The surface this antibody Fv covers on its target, the biofilm development protein YmgB/AriR from the Rhizobium/Agrobacterium group, is mostly helical. It mixes hydrophobic side chains with acidic and polar ones, and a polar loop adjoins it.

Target: MIRSVLSRQDIYLDSNDLGICQQALDAILVEMDIANNSEEAERAAAIIVQLYQQGIHDERQLFMLASADCGRIRRGTN

Starting design: VH: QVQLVQSGAEVKKPGASVKVSCKAFGYSIDSHAMHWVRQAPGQGLEWVGWIGPYLGSTRYAQKFQGRVTMTRDTSISTAYMELSRLRSDDTAVYYCARIPLPPYPDVGSWGQGTMVTVSS VL: DIQMTQSPSSVSASVGDRVTIACQASQYINYYLNWYQQRPGKAPQLLIYAADNLGSGVPSRFSGSGSGTDFTLTINSLQPEDFATYYCQQADRTPYTFGGGTKLEIK

Predicted complex (target, then binder):
Amino acid sequence: MIRSVLSRQDIYLDSNDLGICQQALDAILVEMDIANNSEEAERAAAIIVQLYQQGIHDERQLFMLASADCGRIRRGTN
Amino acid sequence: QVQLVQSGAEVKKPGASVKVSCKAFGYSIDSHAMHWVRQAPGQGLEWVGWIGPYLGSTRYAQKFQGRVTMTRDTSISTAYMELSRLRSDDTAVYYCARIPLPPYPDVGSWGQGTMVTVSS
Amino acid sequence: DIQMTQSPSSVSASVGDRVTIACQASQYINYYLNWYQQRPGKAPQLLIYAADNLGSGVPSRFSGSGSGTDFTLTINSLQPEDFATYYCQQADRTPYTFGGGTKLEIK
Repeated sequence: MIRSVLSRQDIYLDSNDLGICQQALDAILVEMDIANNSEEAERAAAIIVQLYQQGIHDERQLFMLASADCGRIRRGTN
Repeated sequence: QVQLVQSGAEVKKPGASVKVSCKAFGYSIDSHAMHWVRQAPGQGLEWVGWIGPYLGSTRYAQKFQGRVTMTRDTSISTAYMELSRLRSDDTAVYYCARIPLPPYPDVGSWGQGTMVTVSS
Repeated sequence: DIQMTQSPSSVSASVGDRVTIACQASQYINYYLNWYQQRPGKAPQLLIYAADNLGSGVPSRFSGSGSGTDFTLTINSLQPEDFATYYCQQADRTPYTFGGGTKLEIK
């Protein structure tokens, strides 16, 4: 998920940066009870990468901001 | 190095409650989900539930809903599972665990287990 | 809930053998599957995560394969310390259900 978003945008992250994004994604999926194999998980991954590229590199901040966005996106697509 | 150390064995009567503790070393317990898994004697593994990172949202397997409460106290790096209205088929070893998610391994770690025996 | 069906329930094999253990999910879980080893009287230990990735410190004689609903754990060149029970677990969605286990006995 994180890797596929990075590939589409031609973005390189080293293993530490990818780990930060992955940990934030895992936290979102747990908090919102989102299945890993789901469209919602793919959208959450895209949101995490977007926030990361905007300069938000703290895992807790990524989690807090992405959980708000994921809530809006889920409501918007229902 | 991640390590999970659980409280000692418990013997309970039917109808009582039990609260098992799980002290974490080597990481901040609010940064990762904590899973609870049980194993009845001679039986397989059964997922009980988890408490989530940061906000501490909980999810429980349906059969435990209404009888289990998972909490944590980050000031002493300890997670708890409380199971109420115990019955003999709750006799099991209860484990706390960090379970890794892809694509990058977190260090998976299990507590040593806490035997809970429910007998009259 | 996703049901995980493991087979066989037990297997007896000799040192040096290749052993294969199967796990089937009741619905599509992509690659979100873990394998655990549990030695008698011990807590489970991670062997394989995400279907085919070795856990830290796990010998290379262990391997995992599969995706979707059908998964396999393979032990090449069985060693005496591999006597244990093996469990699969789906990690796609709650509840994170386990297979029934496979007990491996060394002759």

Every structure and change in binding here is computed, with nothing measured at the bench. HC and LC mark the binder's heavy and light chains, and residues without either label belong to the target. Numbering runs sequentially along each chain.

Take HC His32 to Tyr with HC Pro102 to Asn. The histidine hydrogen-bonds to Gln23, while the proline only grazes Gln22 and Asp26. Does this pair impair predicted binding? No, it improves it, and the candidate becomes the running best. The tyrosine keeps the bond and adds packing against Gln23, and the asparagine meets Gln22 and hydrogen-bonds to Asp26, although HC Leu101 stops packing there. An amide plausibly suits that acid better than proline, which cannot donate a hydrogen bond, but either mutation could be responsible.

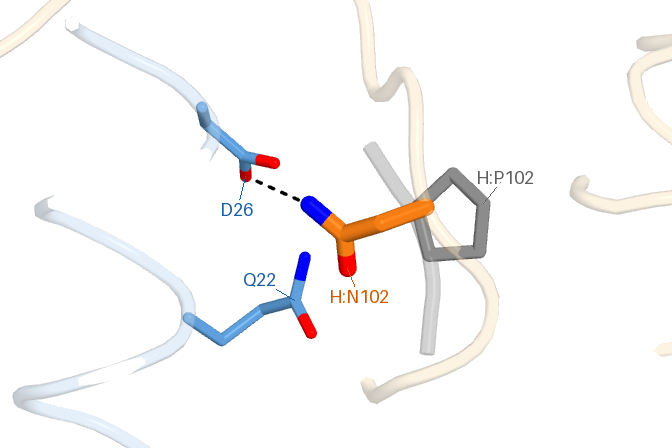
HC Pro102 to Asn beside Gln22 and Asp26, with the old side chain gray, the new one orange and target residues blue. In every panel, a dashed line is a polar contact in that particular model; the text follows the consensus of the predictions, so the two can differ.

HC Thr58 makes no lasting contact, and LC Tyr32 rests against Asn36 and Asn37. Would HC Thr58 to Gln with LC Tyr32 to Leu bind any differently from the running best? Yes, more weakly, by prediction. The leucine reaches Asn36 but misses Asn37, suggesting that a broad ring covers this loop better.

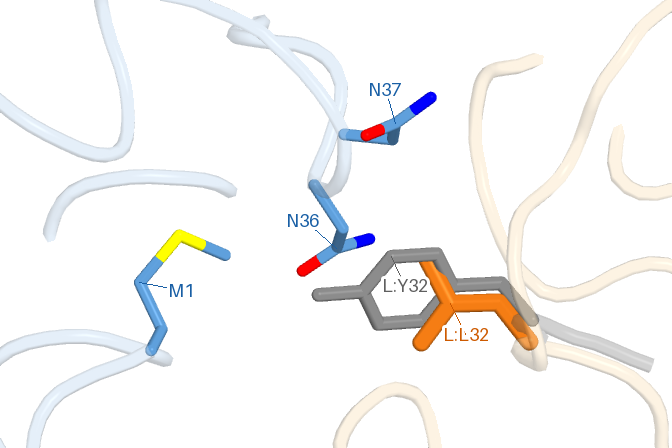
LC Tyr32 to Leu, with the target's Met1, Asn36 and Asn37.

Now consider HC Tyr32 to Leu, replacing the ring on Gln23, with LC Tyr31 to Val, replacing one that brushes Met1. Would one anticipate weaker binding? No, comparable binding is predicted, and the running best stands. Neither new residue holds a contact, while the loop around HC Tyr54 gains contacts with Glu31. Both rings seem dispensable, unless those gains mask a loss.

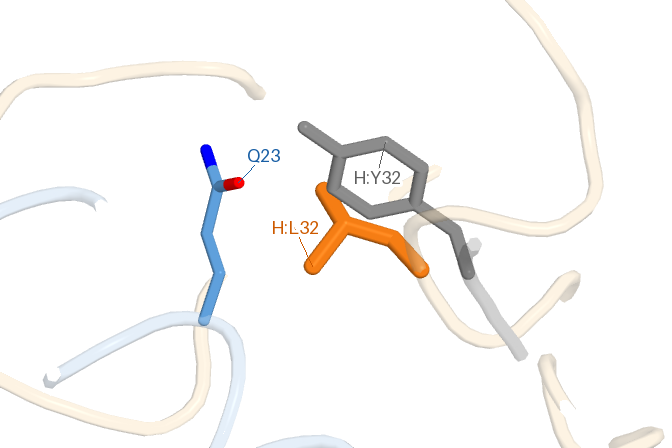
HC Tyr32 to Leu beside the target's Gln23.

HC Arg59 forms a salt bridge with Asp33, whereas HC Pro103 has no regular partner. Does HC Arg59 to Phe with HC Pro103 to Glu impair binding? No, modelled binding improves, and both mutations are carried forward. The phenylalanine lies against Asp33, and the glutamate hydrogen-bonds to the backbone of Met1. Packing can apparently stand in for charge pairing here, though the two contributions cannot be separated.

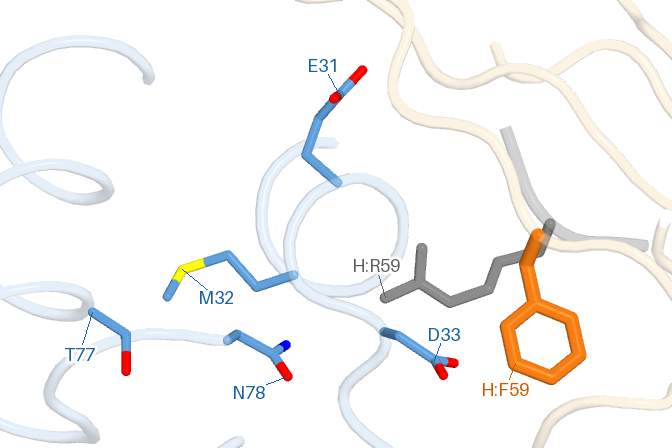
HC Arg59 to Phe, with target residues including Glu31, Met32 and Asp33.

HC Ser57 hydrogen-bonds to Glu31, and HC Tyr104 covers Gly19 and Gln22. Would HC Ser57 to Lys with HC Tyr104 to Asn change binding? No, the prediction is essentially the same, and neither is kept. The lysine touches Glu31 without the serine's bonds, while the asparagine bonds to Gln22 and Asp26. Losses and gains may cancel, or both positions may be tolerant.

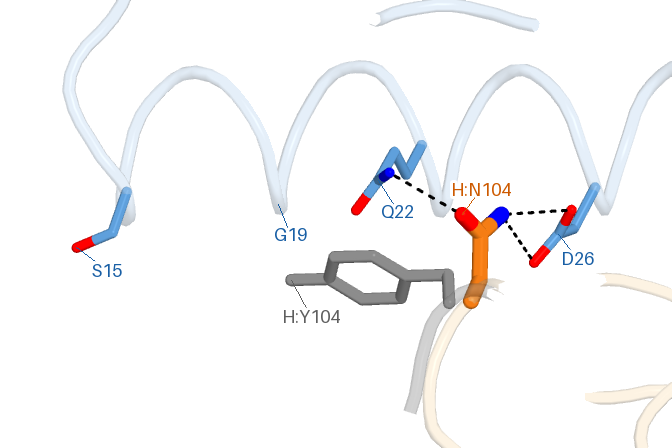
HC Tyr104 to Asn among the target's Ser15, Gly19, Gln22 and Asp26.

LC Asp92 pairs backbone to backbone with Asn36, and its side chain bonds to the backbone of Asn37. Should we expect LC Asp92 to Ser to bind less well? Yes, weaker binding is predicted. The backbone pairing survives, but serine bonds to the side chain of Asn37 instead. Perhaps the longer aspartate secures the loop better by reaching its main chain.

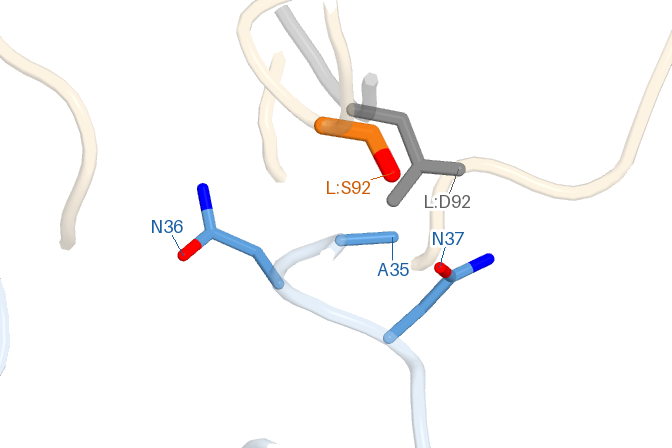
LC Asp92 to Ser beside the target's Ala35, Asn36 and Asn37.

HC Pro53 nestles against Ala27, Val30 and Glu31, and LC Thr94 hydrogen-bonds to Asp33. Does HC Pro53 to Asn with LC Thr94 to Tyr impair binding? Yes, predicted binding falls sharply. No reliable arrangement of the complex emerges, so new contacts cannot be read. A polar amide may suit the hydrophobic patch poorly, or the tyrosine may crowd Asp33.

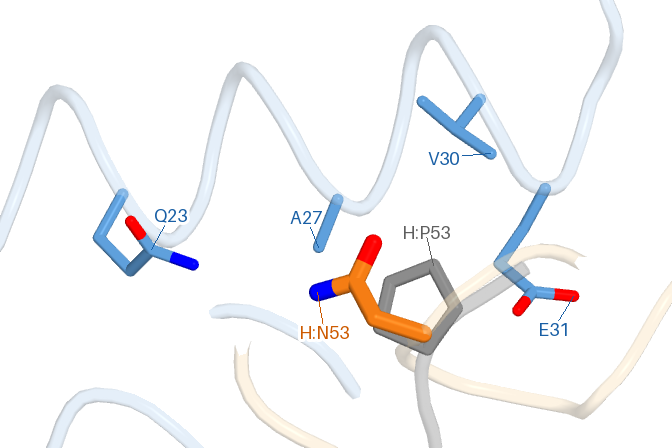
HC Pro53 to Asn, overlaid on the earlier pose near Ala27, Val30 and Glu31.

HC Gly52 lies just within reach of Val30 and Glu31, and LC Tyr32 sits on Asn36 and Asn37. Would HC Gly52 to Leu with LC Tyr32 to Phe bind any differently? Yes, far more weakly in the prediction, which cannot place the binder with confidence. Since phenylalanine removes only a hydroxyl, the likelier cause is leucine's bulk where there was no side chain, though neither mutation is tested alone.

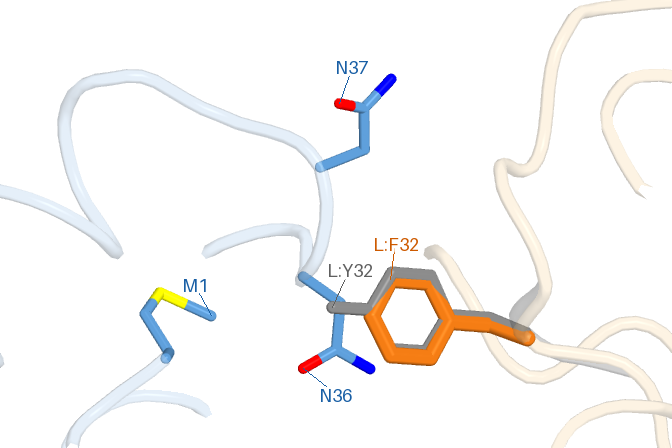
LC Tyr32 to Phe, overlaid on the earlier pose with Met1, Asn36 and Asn37.

Suppose we combine HC Gly52 to Asp, at that same spot, with HC Ser31 to Tyr, where the serine skims Gln23. Would one anticipate weaker binding? Yes, much weaker binding is predicted, again without a trustworthy pose. Aspartate could crowd Val30 or repel Glu31. Both candidates that replace this glycine fare badly, which suggests a tight space, although each carries another mutation.

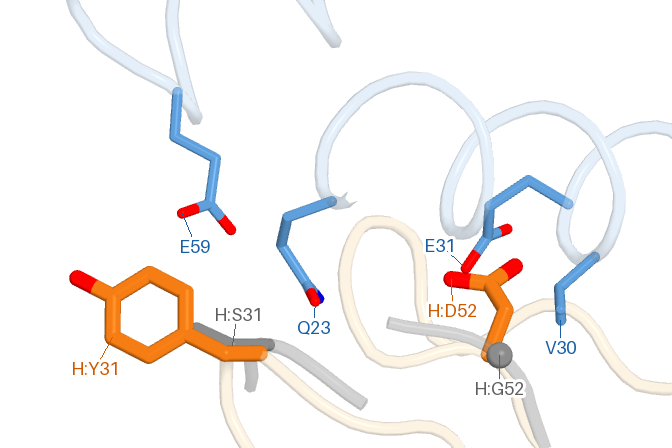
HC Ser31 to Tyr and HC Gly52 to Asp, overlaid on the earlier pose with Gln23, Val30, Glu31 and Glu59.

LC Thr94 both touches Asp33 and hydrogen-bonds to it. Does LC Thr94 to His impair binding? Yes, computed binding is weaker. Histidine makes the same kinds of contact, so these do not explain the loss; the compact threonine may simply fit better.

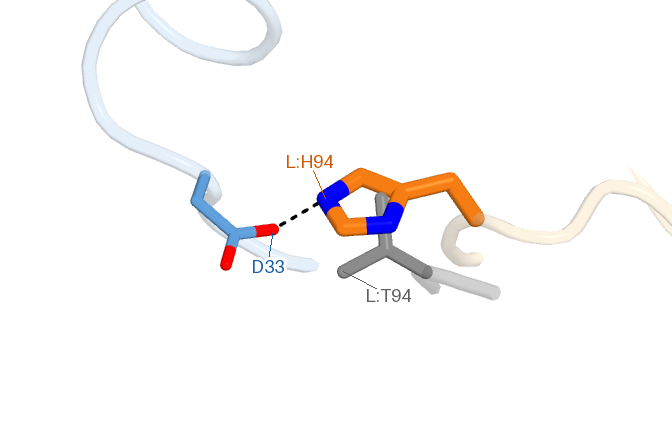
LC Thr94 to His beside the target's Asp33.

Return to HC Tyr32, lying on Gln23, and LC Asp92, holding the backbone of Asn36 and Asn37. Would HC Tyr32 to Leu with LC Asp92 to Ser alter binding? Yes, this candidate is predicted to bind more weakly. The leucine lets go of Gln23, and the serine again switches to the side chain of Asn37. Because the serine is unfavorable alone, it probably accounts for the decline.

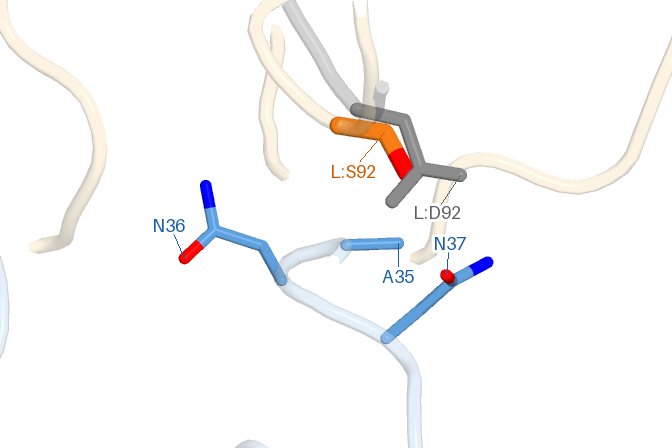
LC Asp92 to Ser, with Ala35, Asn36 and Asn37 of the target.

LC Tyr96 has no persistent contact with the target. Should we expect LC Tyr96 to Leu to bind less well than the running best? No, better binding is predicted, and the mutation is carried forward. Leucine makes no persistent contact either, though the backbone of HC Leu55 gains a bond to Glu31. The effect may be indirect, since this position typically lies where the two antibody chains meet.

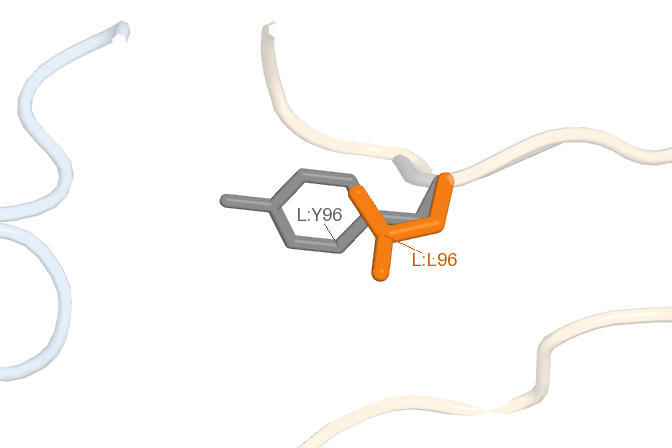
LC Tyr96 to Leu, with no target residue near enough to draw.

At this point HC Ser31 bonds through its backbone to Gln23, and HC Asn102 bonds to Asp26. Does HC Ser31 to Asp with HC Asn102 to Pro impair binding? Yes, modelled binding is greatly impaired. Both bonds give way to glancing contacts, and HC Pro53, HC Leu55 and HC Gly56 lose interactions with Glu31. This fits a useful role for the asparagine, though the added negative charge may also cost something.

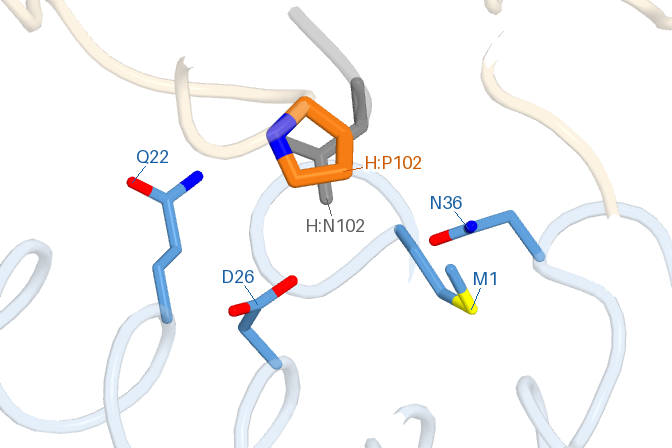
HC Asn102 to Pro among the target's Met1, Gln22, Asp26 and Asn36.

HC Ala33 sits against Val30, and the backbone of HC Gly56 bonds to Glu31. Would HC Ala33 to Leu with HC Gly56 to Asn bind any differently? Yes, far more weakly by prediction, with a placement too uncertain to interpret. Leucine may overfill the space at Val30, or the loop may need glycine's backbone freedom.

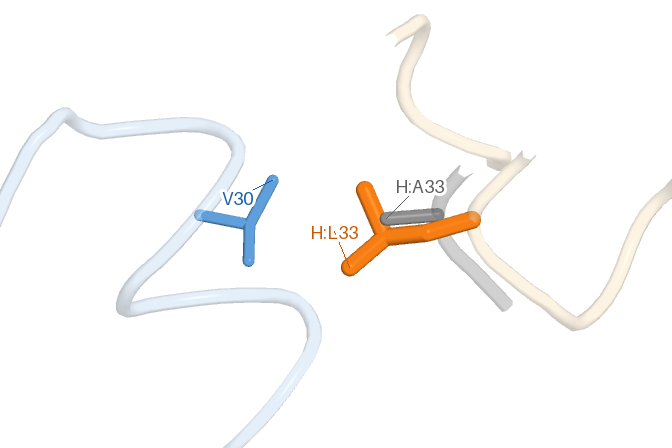
HC Ala33 to Leu beside the target's Val30.

HC Pro105 has no steady partner on the target. Would one anticipate weaker binding from HC Pro105 to Asn? No, comparable binding is predicted, and the proline stays. The asparagine only brushes Asp26. Bonds from HC Glu103 to Met1 and from HC Leu55 to Glu31 are among those lost, so neither seems essential by itself.

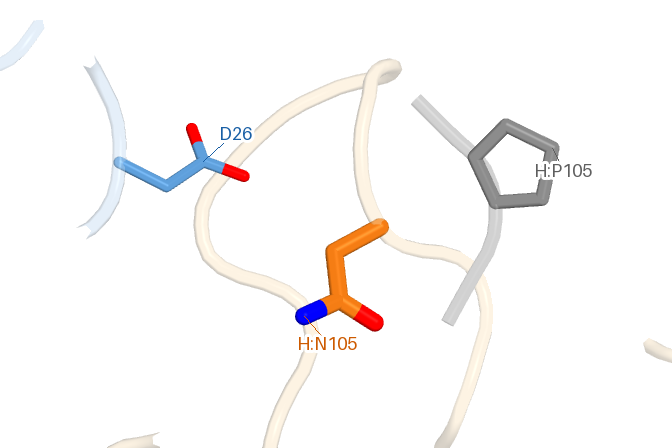
HC Pro105 to Asn near Asp26, with the earlier binder overlaid on the new pose.

HC Leu55 presses against Glu31 and Phe63, while LC Ala91 bonds through its backbone to Asn36. Does HC Leu55 to Gly with LC Ala91 to Leu impair binding? Yes, predicted binding weakens. LC Leu91 keeps the backbone bond, but the glycine loses hold of the target, and its neighbors lose contacts with Glu31. The missing hydrophobic packing is the likelier explanation.

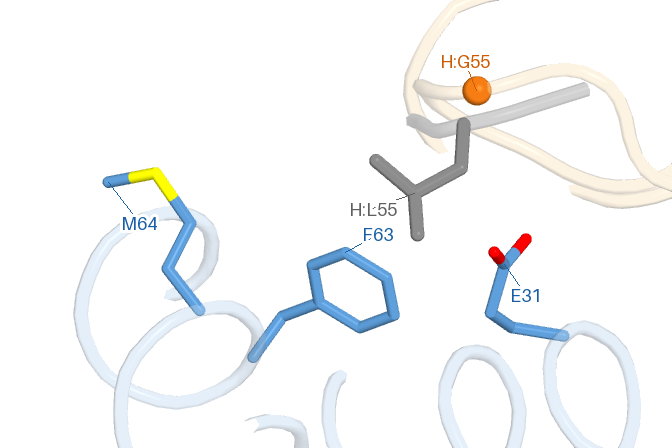
HC Leu55 to Gly, with the target's Glu31, Phe63 and Met64.

LC Asp92 and LC Arg93 both bond to the backbone of Asn37, and the arginine also leans on Ala35. Would LC Asp92 to Asn with LC Arg93 to Glu change binding? No, computed binding is much the same, and neither is adopted. Asparagine preserves the aspartate's bonds, while glutamate keeps only the Ala35 contact. Shape seems to matter more than charge at LC position 92.

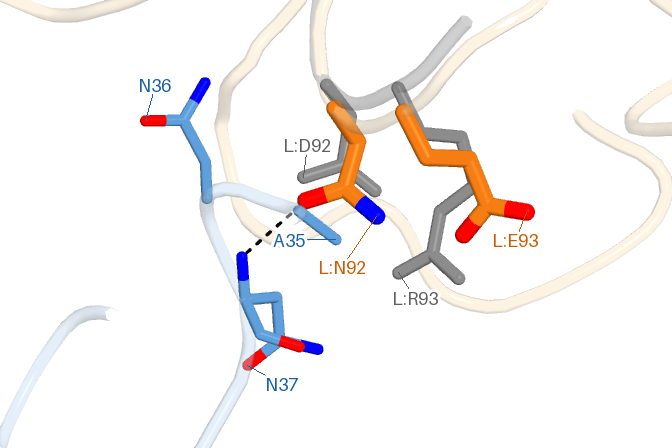
LC Asp92 to Asn and LC Arg93 to Glu beside Ala35, Asn36 and Asn37.

What about LC Arg93 to Gln alone, replacing that same partner of Ala35 and Asn37: should it bind less well? No, the prediction is again comparable, and the arginine stays. Glutamine retains the packing and drops the hydrogen bond, suggesting that this bond contributes little.

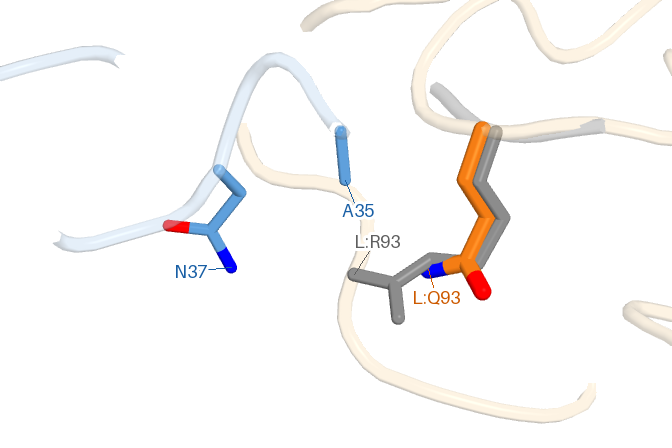
LC Arg93 to Gln, with the target's Ala35 and Asn37.

The best design overall therefore carries HC His32 to Tyr, HC Arg59 to Phe, HC Pro102 to Asn, HC Pro103 to Glu and LC Tyr96 to Leu. It is predicted to bind far better than the start, with moderate confidence in the modelled interface.

Final design: VH: QVQLVQSGAEVKKPGASVKVSCKAFGYSIDSYAMHWVRQAPGQGLEWVGWIGPYLGSTFYAQKFQGRVTMTRDTSISTAYMELSRLRSDDTAVYYCARIPLNEYPDVGSWGQGTMVTVSS VL: DIQMTQSPSSVSASVGDRVTIACQASQYINYYLNWYQQRPGKAPQLLIYAADNLGSGVPSRFSGSGSGTDFTLTINSLQPEDFATYYCQQADRTPLTFGGGTKLEIK

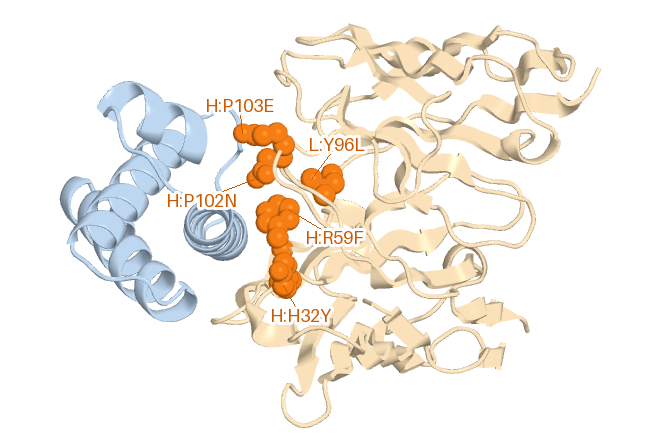
The whole final complex, with the target pale blue, the binder pale orange and side chains that differ from the start as orange spheres.

So what does this target want from a binder? Over Ala27, Val30, Glu31 and Phe63, the predictions favor close hydrophobic packing from HC Pro53 and HC Leu55, alongside the unvaried HC Trp50 and HC Tyr54, with small residues at HC positions 33, 52 and 56. They favor a hydrogen-bond donor at HC position 102 facing Asp26, and accept an aromatic ring at HC position 59 against Asp33. These preferences come from paired mutations, so each remains an inference.

Along the loop from Asp33 to Asn37, the predictions favor threonine at LC position 94, aspartate or asparagine at LC position 92 to hold the target's backbone, and probably tyrosine at LC position 32. Away from direct contact, they prefer leucine to tyrosine at LC position 96, while HC positions 32 and 105 and LC position 93 tolerate the changes tried. What they advise against is adding bulk near Val30, stripping away the packing on Phe63, shortening LC Asp92 to serine, or putting a ring in place of LC Thr94.